# A minibinder on the sheet of a Bacillota N-acetyltransferase

The surface we are covering is a stretch of β-sheet, with its bordering loops, on an N-acetyltransferase from Bacillota. Phe79 and Leu80 lie toward one end, Ile142, Trp159 and Trp161 toward the other, and Trp118, Thr120 and Glu122 between them. Our 74-residue minibinder lays its first two helices across this face. All structures and binding effects here are model predictions, and experiments might tell a different story.

The target sequence: MLSINDLPGYEQVPREHRDYQIDWLHPDDIEQIVALETGFFPEPLTITKLTQLIQEPHTCYIVVRDGKQVIGYIGFQYFLAAAHTISMAVHAGYRREALATVIQKTADAVAKKHGARWFTGEVRVSNEPQLRFLRGLGWHEIGRCENFFKNGEDAIVVWNWL

The starting binder: KIDLSDSTFEFLLRLAKNVEVLAKKDPSKPDGPDFRRELKEFAESVRELAKDNERARKVLKLIQKAAGLDVEAV

Each mutant is built on the best design so far, the incumbent, and compared with it. Residues I number up to 55 are the binder's, and all higher numbers are the target's.

## The two helices around Phe79 and Ala82

We begin with p.Phe11Tyr, p.Glu38Asp and p.Leu49Phe, and predicted binding is reduced. On helix 1, Phe11 lies against target Gln77, Tyr78, Phe79 and His84, whereas tyrosine keeps only His84. On helix 2, Asp38 preserves the salt bridge to Arg117, but Phe49 gives up leucine's contact with Phe79. Thinner packing around Phe79 may be the cost.

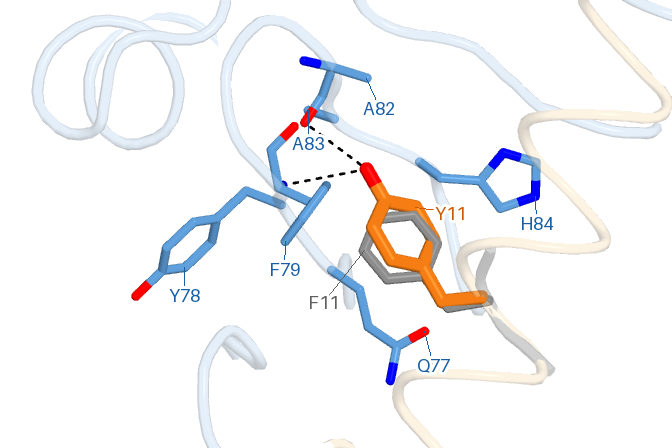
The p.Phe11Tyr site beside Gln77, Tyr78, Phe79 and His84, with the old side chain gray, the new one orange and target residues blue. In every panel, a dashed line is a polar contact in that particular model; only those that persist from model to model count as bonds in the text.

The mutant with p.Leu15Ile, p.Lys17His and p.Phe42Glu scores below the incumbent. Ile15 adds His84 and Trp118 to its Ala82 contact, and His17 stays on Cys145. Glu42 hydrogen-bonds to the Ala81 backbone but abandons Leu80 and Ala82. A charge probably substitutes poorly for a ring on this greasy patch.

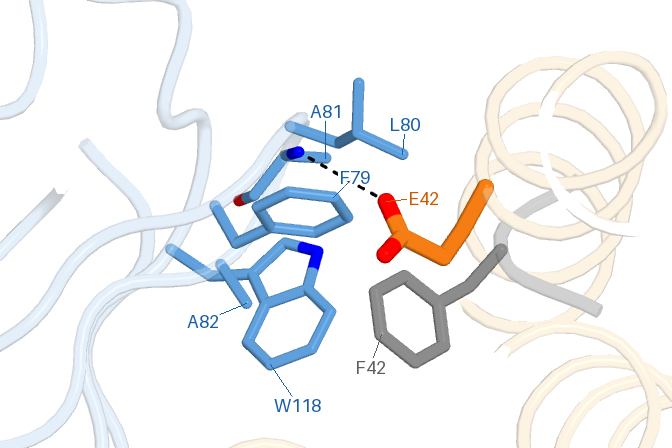
The p.Phe42Glu site with target Leu80, Ala81, Ala82 and Trp118.

With p.Phe11Met and p.Arg14Lys, predicted binding is essentially unchanged. Flexible methionine covers the ring's old partners and reaches Ala82 and Ala83, while Lys14 only grazes His84, where arginine was packed. The starting design remains the incumbent.

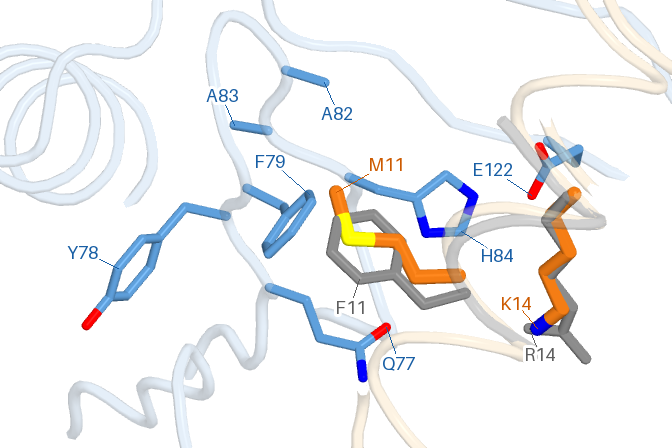
Mutations p.Phe11Met and p.Arg14Lys near target Phe79, His84 and Glu122.

## Helix 1 and the Ile142–Trp161 edge

Next come p.Ser5Thr, p.Leu15Val and p.Val21Ile, and predicted binding is greatly improved. Thr5, in the opening loop, keeps serine's hydrogen bond to Glu56 and adds packing on Pro57. The smaller Val15 still touches Ala82, and Ile21 holds Ile142 while releasing Gly143 and Val157. Elsewhere, Arg14 gains Glu122, Val19 gains Trp159 and Leu22 gains Trp161. Helix 1 seems to settle more snugly, though no single mutation can take the credit. All three go forward.

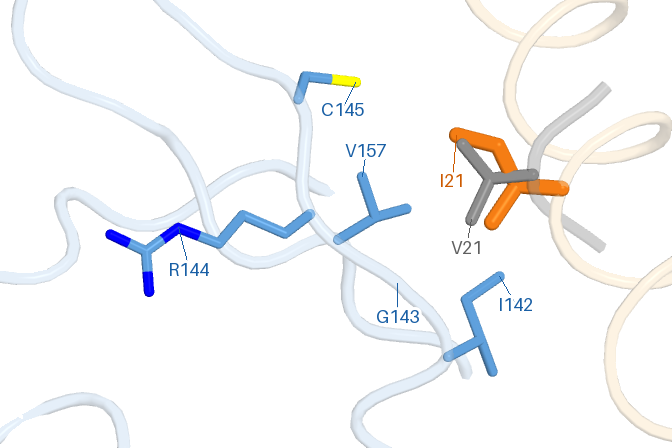
The p.Val21Ile site with target Ile142, Gly143 and Val157.

Adding p.Asp31Glu and p.Phe35Arg makes the design more likely to bind, by the model. Loop residue Asp31 has no stable partner in the incumbent, and glutamate merely brushes His140, Ile142 and Trp161. Arg35, on helix 2, packs on Trp161 as phenylalanine does, a pairing that can suit a cation and an aromatic ring. Val15 and Val19 also gain Trp118, which may contribute. This mutant becomes the incumbent.

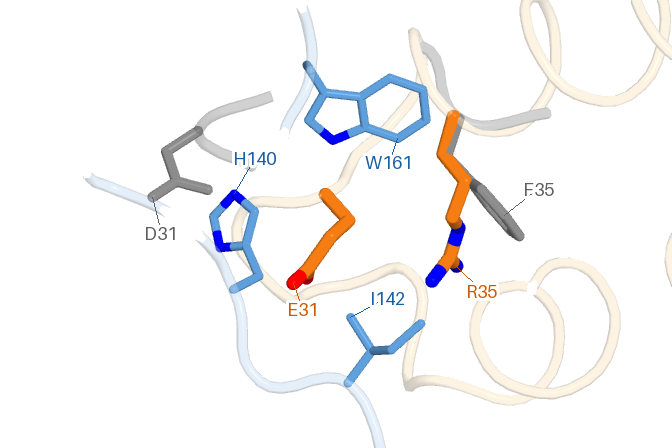
Mutations p.Asp31Glu and p.Phe35Arg by target His140, Ile142 and Trp161, with the old binder overlaid on the new pose.

## Helix 2 and the rim

The combination of p.Thr8Gln, p.Leu49Ile and p.Arg55Tyr reduces predicted binding. Gln8 trades packing on Phe79 for a hydrogen bond to the Pro57 backbone. Ile49 keeps Phe79 and adds Leu80, and position 55, on helix 3, stays clear of the target. Helix 1 loses contact with Trp118 and Thr120, but similar losses appear in neutral mutants, so the cause is uncertain.

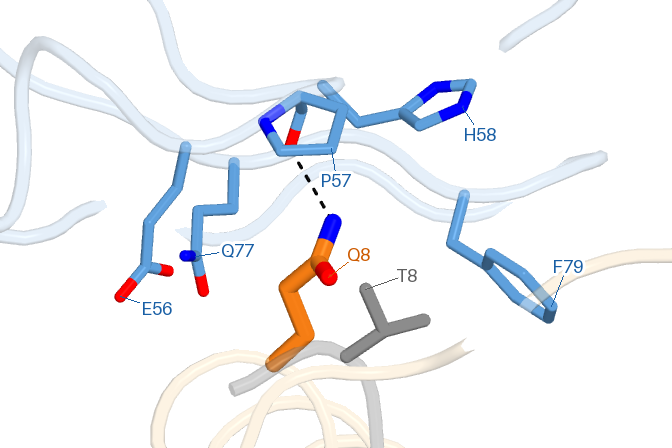
The p.Thr8Gln site with target Pro57 and Phe79.

A mutant carrying p.Glu38Gln and p.Val46Met scores level with the incumbent. Neutral Gln38 forfeits the Arg117 salt bridge yet still packs on Arg117 and Trp161. Met46 reaches Phe79 and Leu80, where valine only skims Leu80. Either the bridge is worth little or the new packing offsets it.

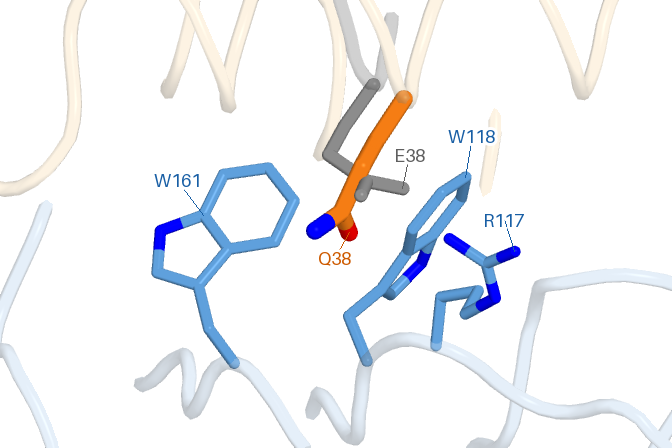
The p.Glu38Gln site with target Arg117 and Trp161.

With p.Arg37Gln, p.Phe42Met and p.Ser45Lys, the design is far less likely to bind, by the model. Position 37 touches no target residue either way. Met42 keeps Leu80 but exchanges Ala82 and Trp118 for Phe79, and Lys45 extends beyond serine's Leu80 contact onto Phe79. Meanwhile, Leu4 and Thr8 lose Phe79. The long side chains may crowd that ring while leaving Phe42's place poorly filled.

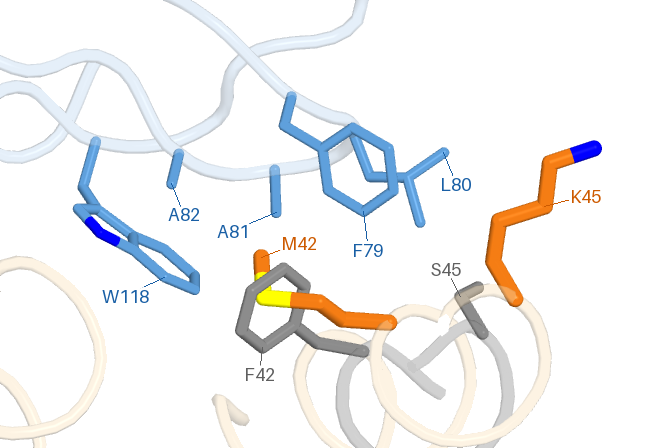
Mutations p.Phe42Met and p.Ser45Lys by target Phe79, Leu80 and Trp118, with the old binder overlaid on the new pose.

Predicted binding holds steady with p.Ser7Ala and p.Val19Ile, both on helix 1. Alanine stays against Glu56 but has no hydroxyl to bond with Gln77. Ile19 keeps Trp159 and lets go of Trp118, which binder Leu39 now touches. The Gln77 hydrogen bond looks dispensable in this setting.

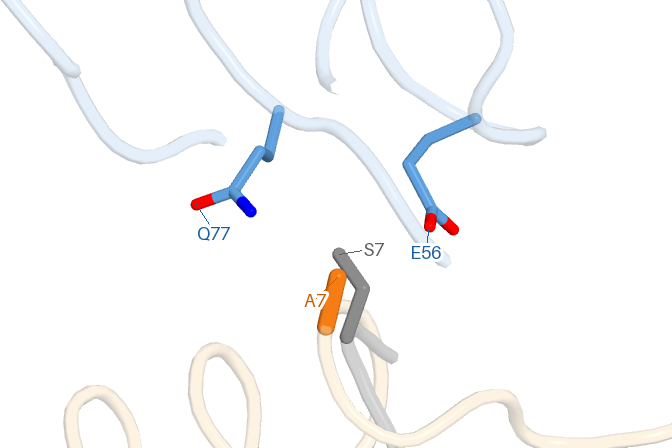
The p.Ser7Ala site with target Glu56 and Gln77.

Together, p.Ile21Thr, p.Lys25Ser and p.Glu31Val also leave predicted binding unchanged. Thr21 and loop residue Ser25 both maintain contact with Ile142, and threonine adds Val157. Val31 rests on Trp161, which glutamate only brushes. This edge appears to accept varied chemistry, and the incumbent stays.

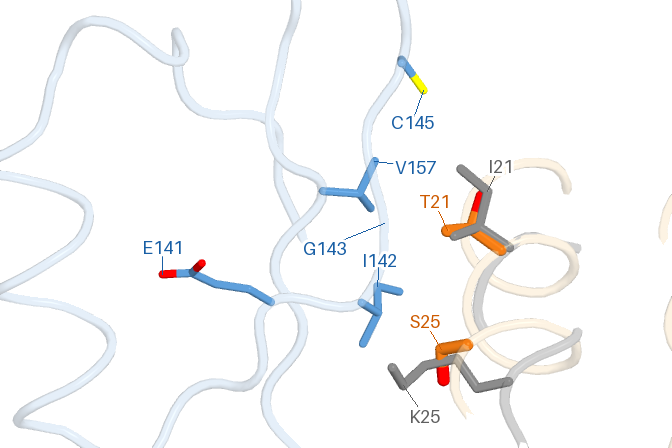
Mutations p.Ile21Thr and p.Lys25Ser near target Ile142 and Val157.

## Helix 1 across His84 and Thr120

Two mutations return as a pair, p.Thr8Gln and p.Phe11Met, and the mutant scores about the same as the incumbent. Gln8 loosens threonine's hold on Phe79, while Met11 retains all of phenylalanine's partners and adds Ala83. Position 11 apparently needs no aromatic ring, and Gln8 alone seems an unlikely cause of the earlier drop.

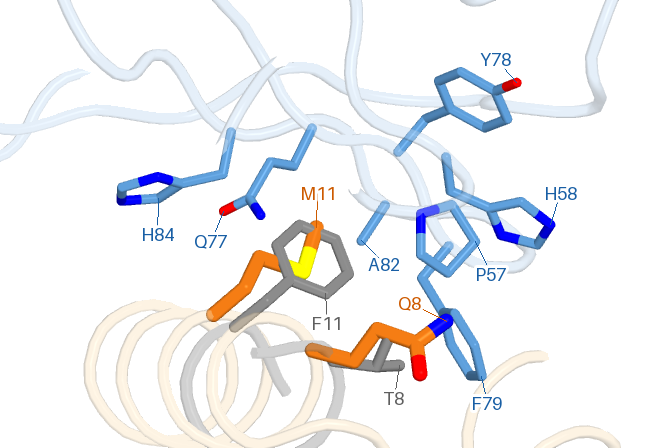
Mutations p.Phe11Met and p.Thr8Gln with target Pro57, Gln77, Phe79 and His84.

Predicted binding is reduced by p.Phe11Gly, p.Val15Ala and p.Asn18His. Glycine surrenders everything the ring touches, and Ala15 loses Trp118 and scarcely reaches Ala82. His18 preserves asparagine's hydrogen bonds to Thr120 and Glu122 and adds Trp159. I would suspect the lost bulk, along with glycine's tendency to weaken helices.

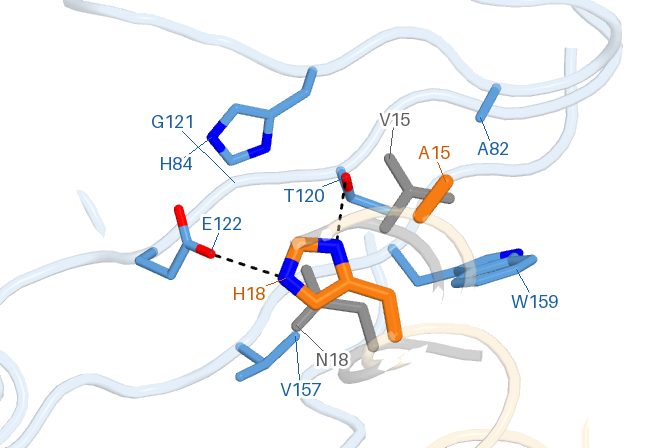
Mutations p.Asn18His and p.Val15Ala with target Ala82, Thr120, Glu122 and Trp159.

The pairing of p.Phe11Tyr and p.Leu22Met makes no real difference to predicted binding. Tyr11 leaves Tyr78, Phe79 and Ala82 and lies against Gln77, His84 and Ile86. Met22 covers Ile142, Trp159 and Trp161 just as leucine does. Tyrosine can therefore be accommodated, which cautions us against blaming it for the first mutant's result.

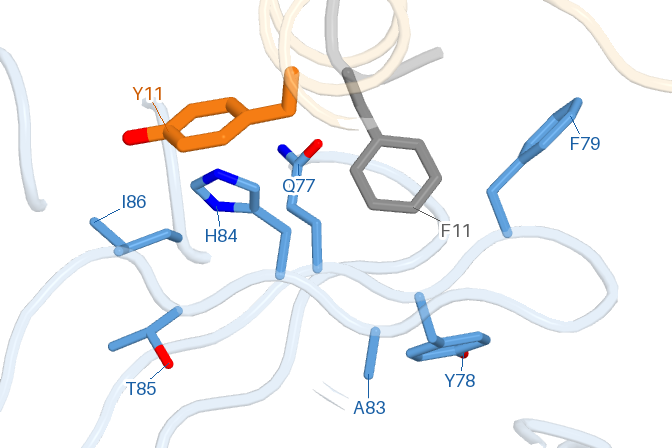
The p.Phe11Tyr site with target Gln77, Phe79, His84 and Ile86.

With p.Asn18Leu, p.Glu31His and p.Phe42Trp, the design is about as likely to bind as the incumbent, by the model. Leu18 gives up the hydrogen bonds to Thr120 and Glu122 but still packs on Thr120 and Val157. His31 only skims His140. Trp42 keeps Leu80 and Trp118, swapping Ala82 for Ala81, so another large ring seems to serve. Binder Leu39 gains Trp118, Trp159 and Trp161, perhaps masking some loss.

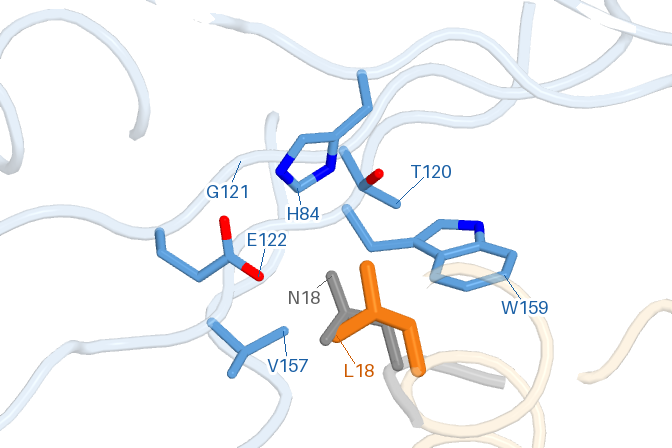
The p.Asn18Leu site with target Thr120, Glu122 and Val157.

## Leu80 and the tryptophans

The mutant with p.Val19Phe, p.Arg35Ile and p.Ser45Met scores far below the incumbent. Valine sits against Trp118 and Trp159, but Phe19 finds no lasting contact. Ile35 adds Trp159 to its Trp161 contact, and Met45 stays on Leu80. Val15 loses Ala82, Asn18 its packing on Thr120, and Ile21 its hold on Ile142, suggesting that an oversized ring at 19 displaces helix 1.

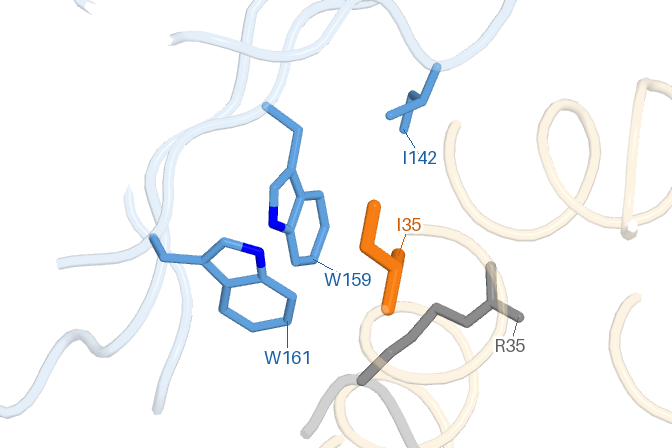
The p.Arg35Ile site with target Trp159 and Trp161.

Introducing p.Ser45Pro and p.Val46Ile reduces predicted binding. Pro45 still touches Leu80, Ile46 remains marginal, and binder Glu41 even regains a salt bridge to Arg117. The contacts do not explain the drop. Proline lacks a backbone NH, however, and may strain helix 2.

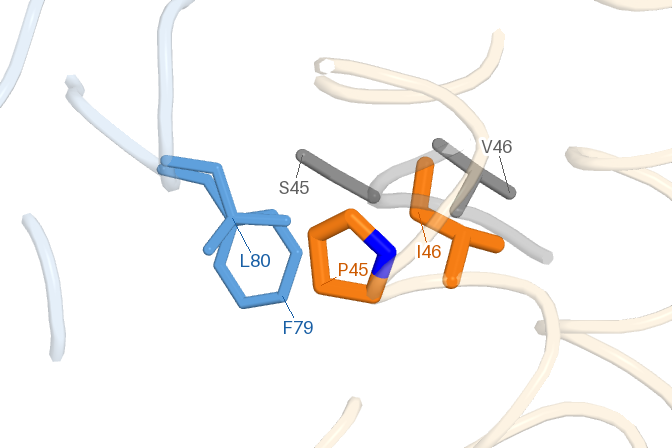
Mutations p.Ser45Pro and p.Val46Ile with target Phe79 and Leu80.

With p.Leu12Ile, p.Arg37His and p.Phe42Asp, predicted binding is sharply reduced. Ile12 keeps Phe79, and His37, like arginine, stays off the target. Asp42 retains only Leu80, losing Ala82 and Trp118, while Leu49 comes away from Phe79. As with glutamate, the probable problem is a carboxylate where a broad nonpolar surface fits.

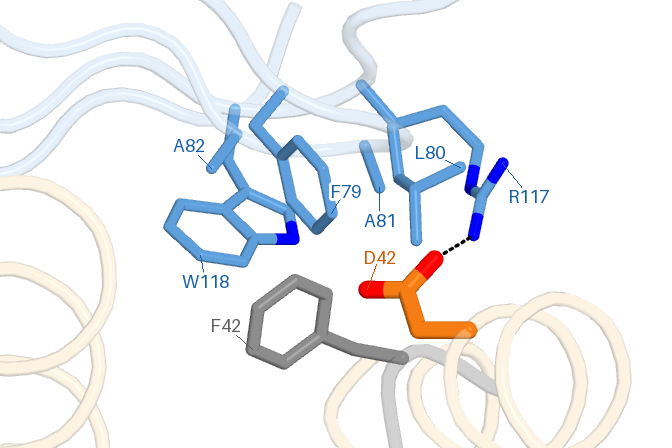
The p.Phe42Asp site with target Leu80, Ala82 and Trp118.

A mutant combining p.Asn18Asp, p.Leu22His and p.Lys25Thr is much less likely to bind, by the model. Asp18 keeps the Thr120 hydrogen bond but loses the one to Glu122, and now sets its negative charge beside that glutamate. His22 and Thr25 retain their predecessors' partners, though histidine brings polarity against Ile142 and the tryptophans. Since leucine at 18 is tolerated without either bond, repulsion is a likelier explanation than the missing bond, and His22 may add to it.

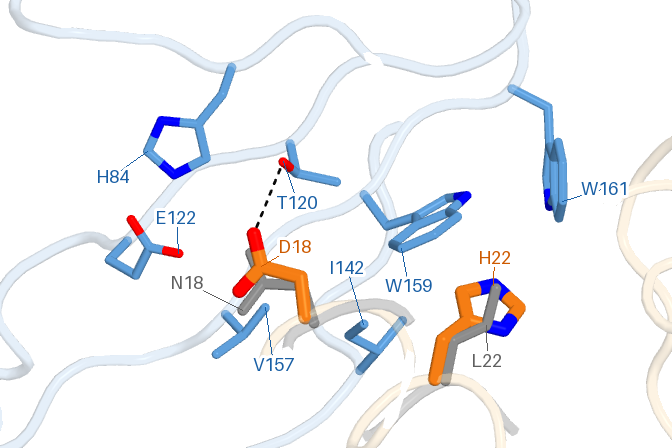
Mutations p.Asn18Asp and p.Leu22His with target Thr120, Glu122, Ile142 and Trp159.

## What this surface wants

The best design carries p.Ser5Thr, p.Leu15Val, p.Val21Ile, p.Asp31Glu and p.Phe35Arg. It scores far above the start, and its predicted interface is confident.

Its sequence: KIDLTDSTFEFLLRVAKNVEILAKKDPSKPEGPDRRRELKEFAESVRELAKDNERARKVLKLIQKAAGLDVEAV

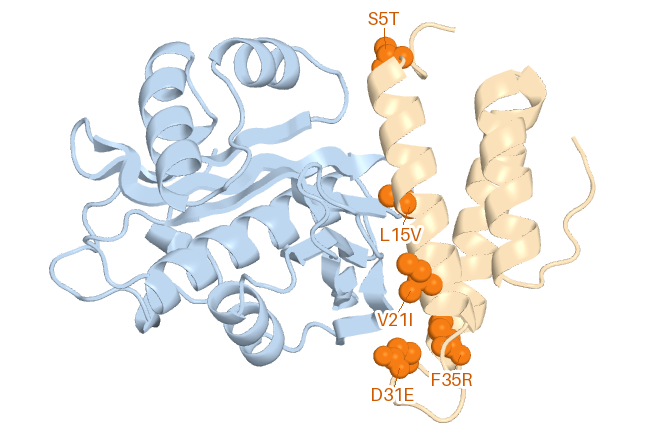
The final complex, with the target pale blue, the binder pale orange and side chains that differ from the start as orange spheres.

The predictions favor nonpolar packing along both helices, although every mutation here comes with companions, so individual preferences are inferences. Helix 1 wants a sizeable side chain at 11, whether phenylalanine, methionine or tyrosine. It takes compact branched residues at 15 and 19 against Ala82 and the tryptophans, and leucine or methionine at 22. Position 18 accepts asparagine or leucine over Thr120. Helix 2 does best with a large aromatic at 42 against Leu80 and Trp118, serine at 45 and leucine at 49, with Arg35 resting on Trp161. Positions 7, 21, 25, 31 and 38 look more forgiving.

The predictions argue against acids at 42 or beside target Glu122, a bulky ring at 19, long side chains or proline at 45, and stripping away the bulk at 11 and 15.